The target is a DUF4031 domain-containing protein from Actinomycetota.

Target sequence: MSVYVDQLIDYGETARKRRLPDTRWCHLTADTRQELHRFAARIGLRRTWFQDPVVSGKPWPAKPGSPHARMWHYDLTPGKRAAAIRAGAIEITNTEMSAVMNKEGR

Starting nanobody, numbered sequentially along the chain: QVQLVESGGGLVQPGGSLRLSCAASGFTFSDSYFYWVRQAPGKGPEWLSHMDDDGSTIKYTDSVKGRFTISRDNAKNTLYLQMNSLKPDDTAVYYCVALPLSRGPTYYWGQGTQVTVSS

Co-folded model of the target and the binder:
Amino acid sequence: MSVYVDQLIDYGETARKRRLPDTRWCHLTADTRQELHRFAARIGLRRTWFQDPVVSGKPWPAKPGSPHARMWHYDLTPGKRAAAIRAGAIEITNTEMSAVMNKEGR
Amino acid sequence: QVQLVESGGGLVQPGGSLRLSCAASGFTFSDSYFYWVRQAPGKGPEWLSHMDDDGSTIKYTDSVKGRFTISRDNAKNTLYLQMNSLKPDDTAVYYCVALPLSRGPTYYWGQGTQVTVSS
Repeated sequence: MSVYVDQLIDYGETARKRRLPDTRWCHLTADTRQELHRFAARIGLRRTWFQDPVVSGKPWPAKPGSPHARMWHYDLTPGKRAAAIRAGAIEITNTEMSAVMNKEGR
Repeated sequence: QVQLVESGGGLVQPGGSLRLSCAASGFTFSDSYFYWVRQAPGKGPEWLSHMDDDGSTIKYTDSVKGRFTISRDNAKNTLYLQMNSLKPDDTAVYYCVALPLSRGPTYYWGQGTQVTVSS
């Protein structure tokens, strides 16, 4: 039962134009949704920040069973990423994150 | 490393057509979801169209259905948006957006190309 964070991506000028609070973001996911939500709550994330591709209407909802449908996560700022690591999240690469998210049954 | 470069924008009269291109590099193009998004001055982004990795799912927002067509050429690593019957309300910066499935849930944006529809 593990929780994972990937690498920060710098969105640069795109983030500044969209007035995001930070230009660098990464993702938080876990082996199960229940573990993810418990962990996210412990590090101060709000449940409404959860990104569920099948449920969310932005962009179009993902088709159930598709690779995108398995990519549920929270978005983390650098500060929340540091908090996640202190709380026991495993640092992985973006390629490794894709492997975690491709697991069957997610 | 990931790059998306839009081109083909410009000034066009109402009723005219434009074809936008998005040249992509730094990721596996054929294993990616794609979107076209536009943003008019002072407005939020509007997600116009989507194509999944194998082209089996294609989506359009109501405002562009029947007028815009998303397509791709995997051999050229290029995404396209054919825009017909253009209206002044289509004036915006148009962005190519990619979701490379091998890089987790990260959306990558191009710098955009300006489309202006005016007499």

Every structure and binding outcome described here was predicted, and none was measured.

The first candidate, a binder with Y33F and G104T, was predicted to fall far short of the starting design. Y33 in CDR1 had rested against the target's H68, and G104 in CDR3 had grazed the target's M71, N94 and S98. The mutant could not be placed reliably, so the lost hydroxyl and the added branched side chain remained equally suspect.

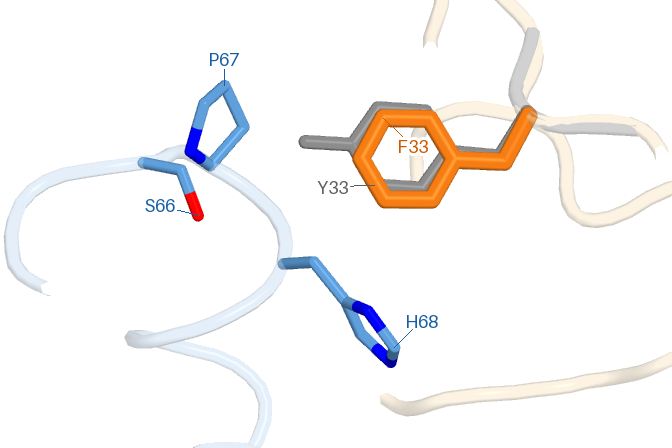
Y33F laid onto the earlier pose near target S66, P67 and H68, with the old side chain gray, the new one orange and target residues blue. In every panel, a dashed line is a polar contact in that particular model; a bond that most other predictions lack is treated as absent in the text.

Next, T57Y and G104W were examined, and predicted binding was sharply diminished. T57 in CDR2 had only brushed the target's K63. No dependable complex emerged. A tryptophan may have been too large for the space around G104, though the tyrosine could also have contributed.

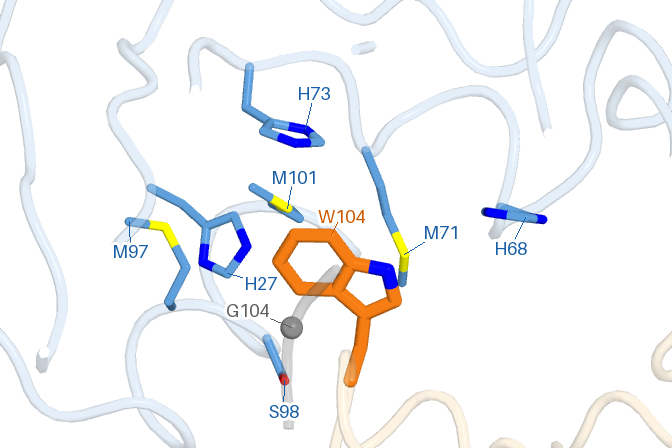
G104W among target residues including H27, M71, M97 and S98.

The K59R and L101V variant, set against the running best, was a stronger binder in the model. In CDR2, R59 kept the lysine's contact with the target's W60 and added a hydrogen bond to the backbone of target P61, a job suited to arginine's long reach and polar tip. In CDR3, V101 retained the contact with target P67 and the backbone hydrogen bond to target S98, but gave up M71. Elsewhere, the binder's Y33 gained a hydrogen bond to the backbone of target H68, and its D52 formed a salt bridge with target K63. Neither mutation could be credited alone, and both were carried forward.

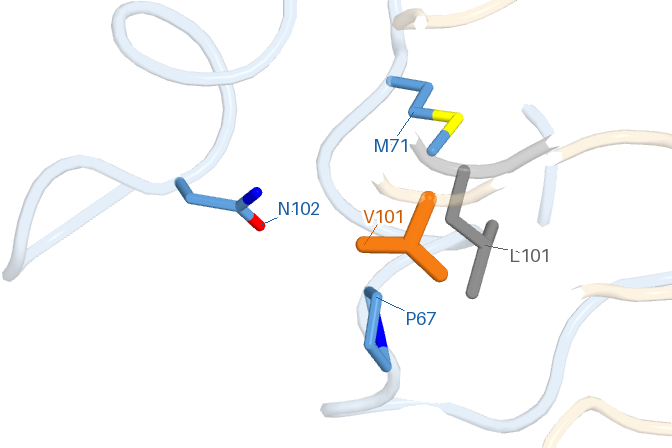
L101V beside target P67, M71 and N102.

S102N pushed predicted binding downward. Serine and asparagine at this CDR3 position both made only glancing contact with the target's N94, T95 and S98, so the contacts did not explain the decline. Serine was retained.

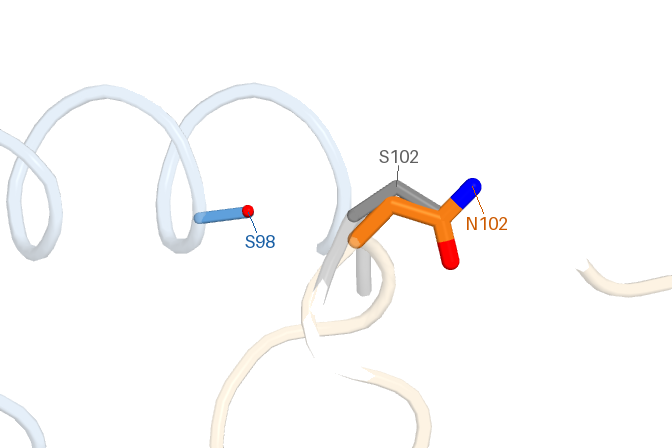
S102N next to target S98.

The binder with Y33W and P105R was expected to underperform the running best by a wide margin. P105 in CDR3 had nestled among the target's H27, M71, H73 and M101, with its backbone hydrogen-bonded to H27. The mutant's position on the target was uncertain. A long, charged arginine seemed a poor match for those rings and methionines, but Y33W also enlarged the side chain facing target H68.

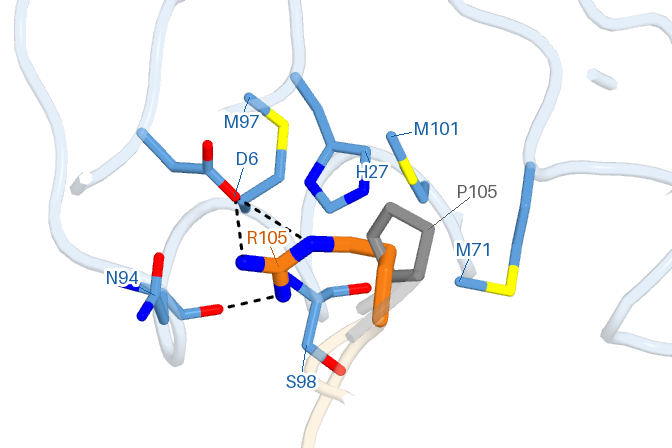
P105R among target residues including H27, M71 and M101.

Y35W was examined on its own, and modelled binding was enhanced. In the running best, this CDR1 tyrosine had lain against the target's P59 and W60. Tryptophan exchanged P59 for H68 while keeping W60, which suggested that its broader ring bridged the two aromatic side chains well. The binder's V101 also gained contact with target M71, while its framework W47 lost contact with W60. Y35W joined K59R and L101V in the running best.

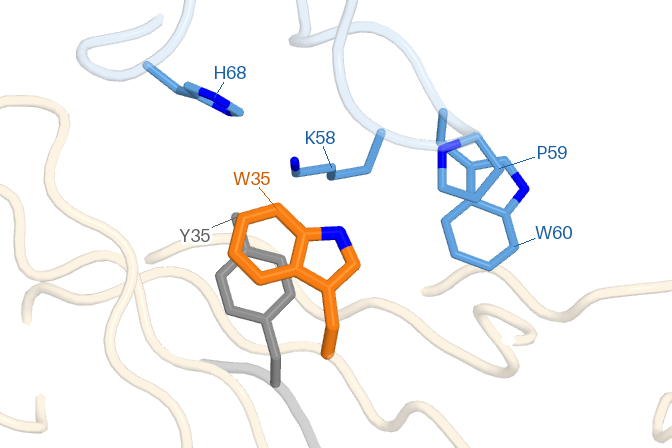
Y35W with target K58, P59, W60 and H68.

The L99I variant, compared with this new running best, was predicted to be a much weaker binder. Leucine at this CDR3 position had touched both H68 and M71 of the target, whereas isoleucine reached only M71. The salt bridge from binder D52 to target K63 disappeared, as did the hydrogen bonds from binder P105 to target H27 and from binder Y107 to target H68. Branching closer to the backbone may have shifted the loop and unsettled the wider interface.

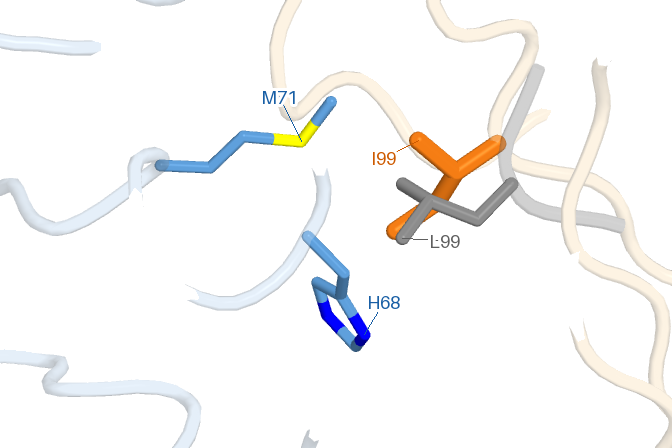
L99I beside target H68 and M71.

P105M drove computed binding steeply downward. The proline's close fit against target H27, M71, H73 and M101 gave way to a complex that could not be modelled with confidence. Because this mutation stood alone, it showed that a hydrophobic side chain was not sufficient here. Proline's compact shape, or its restraint of the CDR3 backbone, probably mattered.

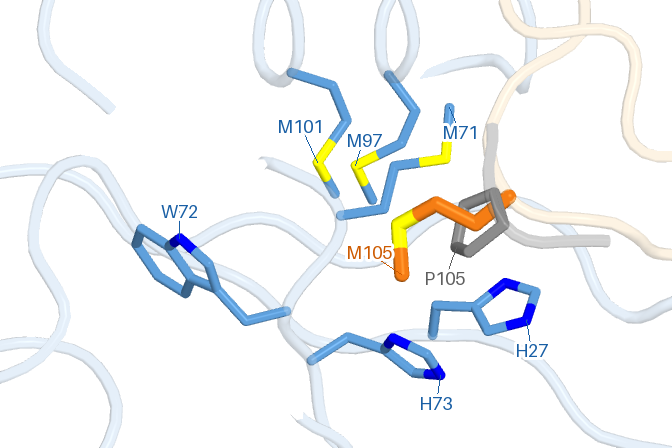
P105M among target residues including H27, M71, H73 and M101.

The binder with Y33D was predicted to lag far behind the running best. Tyrosine had leaned on the target's H68 and hydrogen-bonded to its backbone. Aspartate made a hydrogen bond to H68 but no longer sat snugly against it, and a new salt bridge from binder D54 to target K63 evidently did not compensate. The lost close contact may have been the cost in this setting.

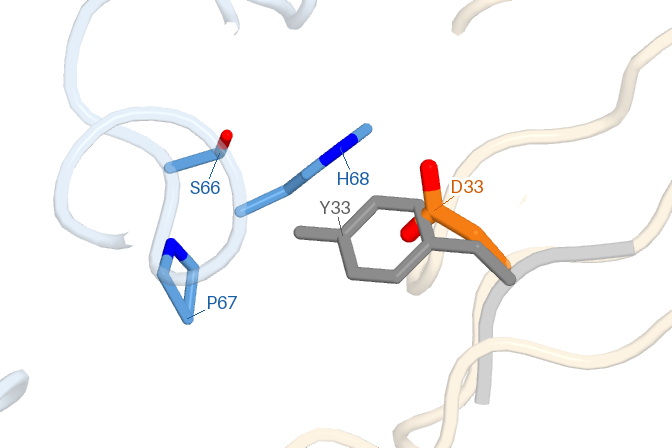
Y33D near target S66, P67 and H68.

Y33H and P105Q were tried together, and predicted binding was greatly reduced. No trustworthy arrangement remained to show what became of the contacts with target H68 or the site around target H27. Replacing proline with a flexible, polar side chain was a plausible cause given P105M, although the histidine's share was unknown.

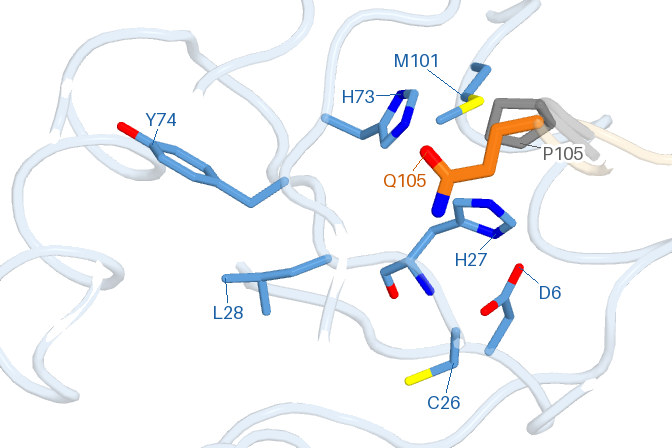
P105Q laid onto the earlier pose near target residues including H27, H73 and M101.

The Y107F variant, set against the running best, was a roughly equivalent binder in the prediction. This CDR3 tyrosine had contacted the target's K58 and hydrogen-bonded to its H68. Phenylalanine, lacking the hydroxyl, only skimmed target Y11 and H68, and the backbone hydrogen bond from binder P105 to target H27 was also lost. Those interactions therefore appeared dispensable here, but the mutation offered no clear gain and was not kept.

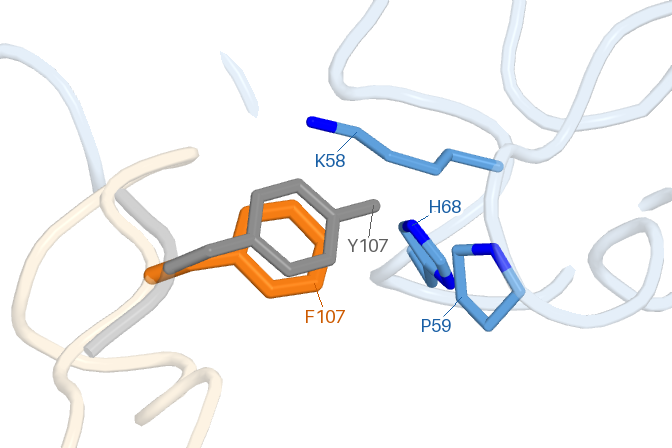
Y107F near target K58, P59 and H68.

L99V with G104A sent expected binding far downward. L99 had spanned the target's H68 and M71, with G104 lying lightly against target M71, N94 and S98, and the mutant found no convincing placement. Valine shares isoleucine's early branching and may have repeated its problem. Even alanine might also have crowded position 104, but the two effects could not be separated.

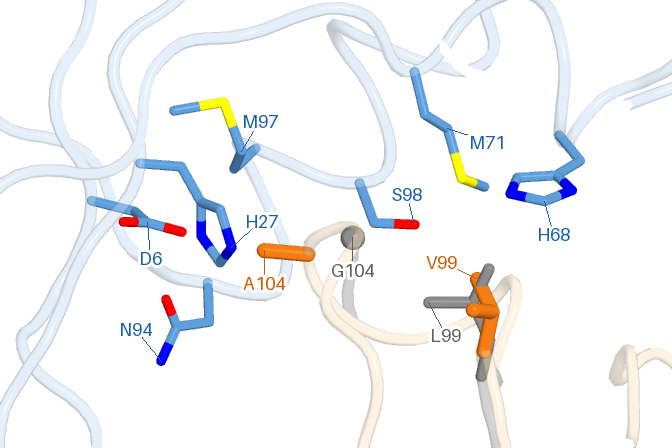
L99V and G104A among target residues including H68, M71, N94 and S98.

The binder with Y33D and D53S underperformed the running best heavily in the model. D33 again hydrogen-bonded to target H68 without the tyrosine's close fit, while S53 in CDR2 just brushed target P67, as the aspartate had. The salt bridge to target K63 passed from binder D52 to D54, and the framework's Q39 and Y95 picked up contacts with target K17. None of this rescued Y33D.

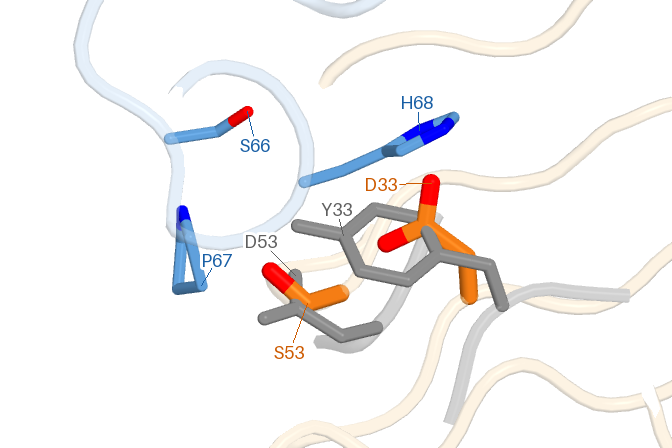
Y33D and D53S near target S66, P67 and H68.

When G104H and P105W were examined, predicted binding was severely diminished. Two bulky rings replaced the compact pair that had sat by the target's H27, M71 and S98, and the model settled on no reliable complex. Crowding or a distorted CDR3 was a reasonable inference.

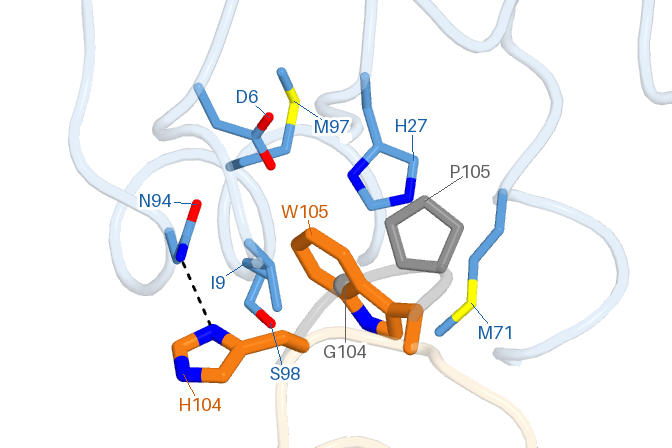
G104H and P105W among target residues including H27, M71, N94 and S98.

The R103P and G104R variant was computed to be a far weaker binder than the running best. R103 in CDR3 had made only slight contact with the target's N94 and S98, much like the neighbouring glycine. The mutant's binding geometry was unresolved. Proline restricts the backbone and removes its amide hydrogen, while arginine adds bulk, so either could have disrupted the loop.

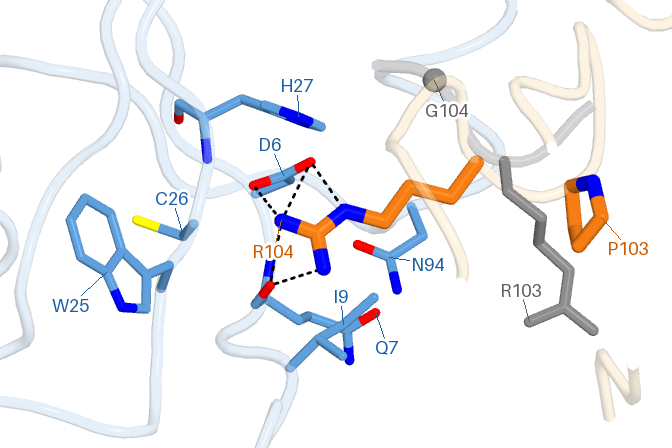
R103P and G104R near target residues including I9, H27 and N94.

Y33D with S102D pushed predicted binding upward. This time D33 both hydrogen-bonded to the target's H68 and sat closely against it, while D102, like the serine, barely reached target N94, T95 and S98. In CDR2, D52 drew closer to target K63, and D53 gained a salt bridge to K63 and contact with target P67. Binder V101 lost target M71, and binder Y107 lost its hydrogen bond to H68. Since Y33D alone had fared badly in the same background, S102D made the difference, although its own contacts did not show how and it was never tried without Y33D. Both mutations entered the running best.

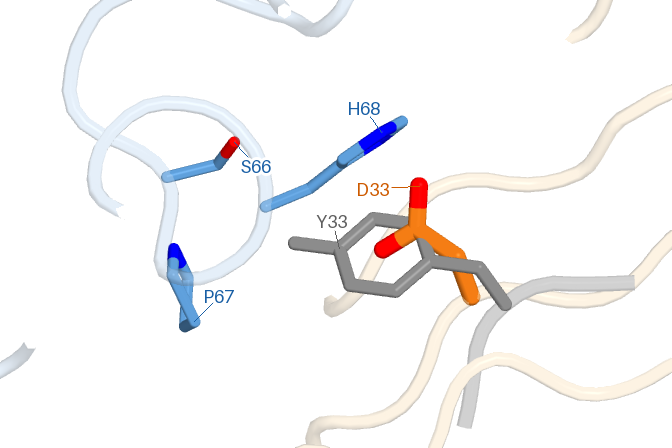
Y33D beside target S66, P67 and H68.

The binder with W35V and R103S was predicted to trail that running best badly. W35 had bridged the target's W60 and H68, and the backbone of R103 now hydrogen-bonded to target S98. The mutant could not be positioned with any certainty. Valine was probably too small to stand in for the tryptophan, though R103S may have added to the loss.

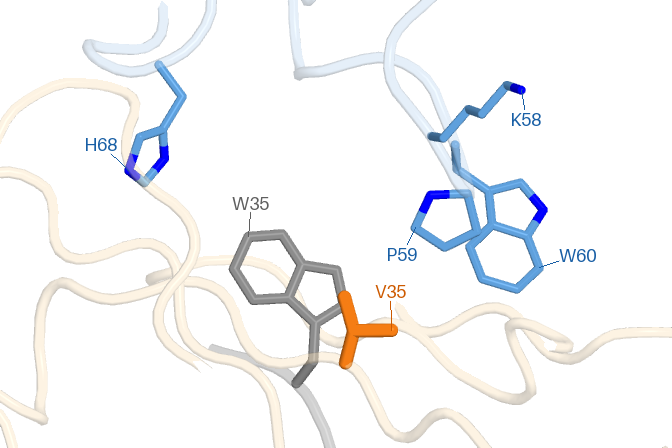
W35V with target K58, P59, W60 and H68.

The best design overall carried Y33D, Y35W, K59R, L101V and S102D. It had a confidently modelled interface and was predicted to bind far better than the start.

Final sequence: QVQLVESGGGLVQPGGSLRLSCAASGFTFSDSDFWWVRQAPGKGPEWLSHMDDDGSTIRYTDSVKGRFTISRDNAKNTLYLQMNSLKPDDTAVYYCVALPVDRGPTYYWGQGTQVTVSS

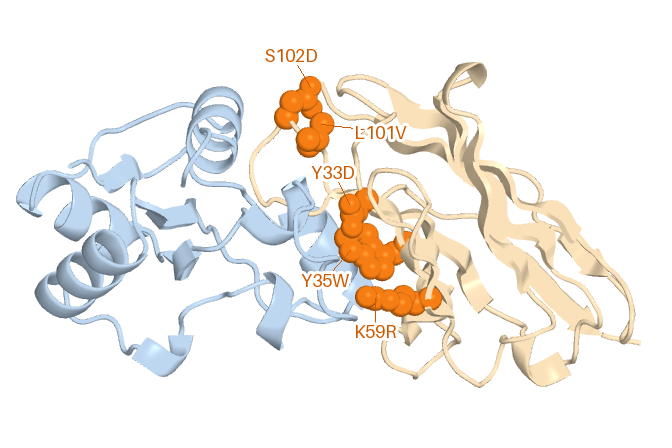
The final complex, with the target pale blue, the binder pale orange and the side chains that differ from the start shown as orange spheres.

The predictions favored a binder that surrounded the target's W60 and H68. Tryptophan at binder position 35 reached both, W47, H50 and R59 flanked W60, and leucine at 99 spanned H68 and the target's M71. Arginine at 59 and valine at 101 were favored as a pair. The binder's acidic D52, D53 and D54, with S56, met the target's K63, while its T106 and W109 extended the interface to target I9, T14 and R18. Aspartate at 33 was favored only alongside aspartate at 102.

In CDR3, the predictions favored proline at 105 against target H27, M71, H73 and M101, and a backbone at 101, 103 and 104 able to hydrogen-bond to target S98. Glycine at 104 looked safest, since every candidate replacing it fared far worse, though always with a second mutation present. Tyrosine and phenylalanine served about equally at 107. The changes to avoid were an early-branching side chain at 99, a longer or bulkier one at 105, asparagine at 102, aspartate at 33 without its partner, and probably a small side chain at 35.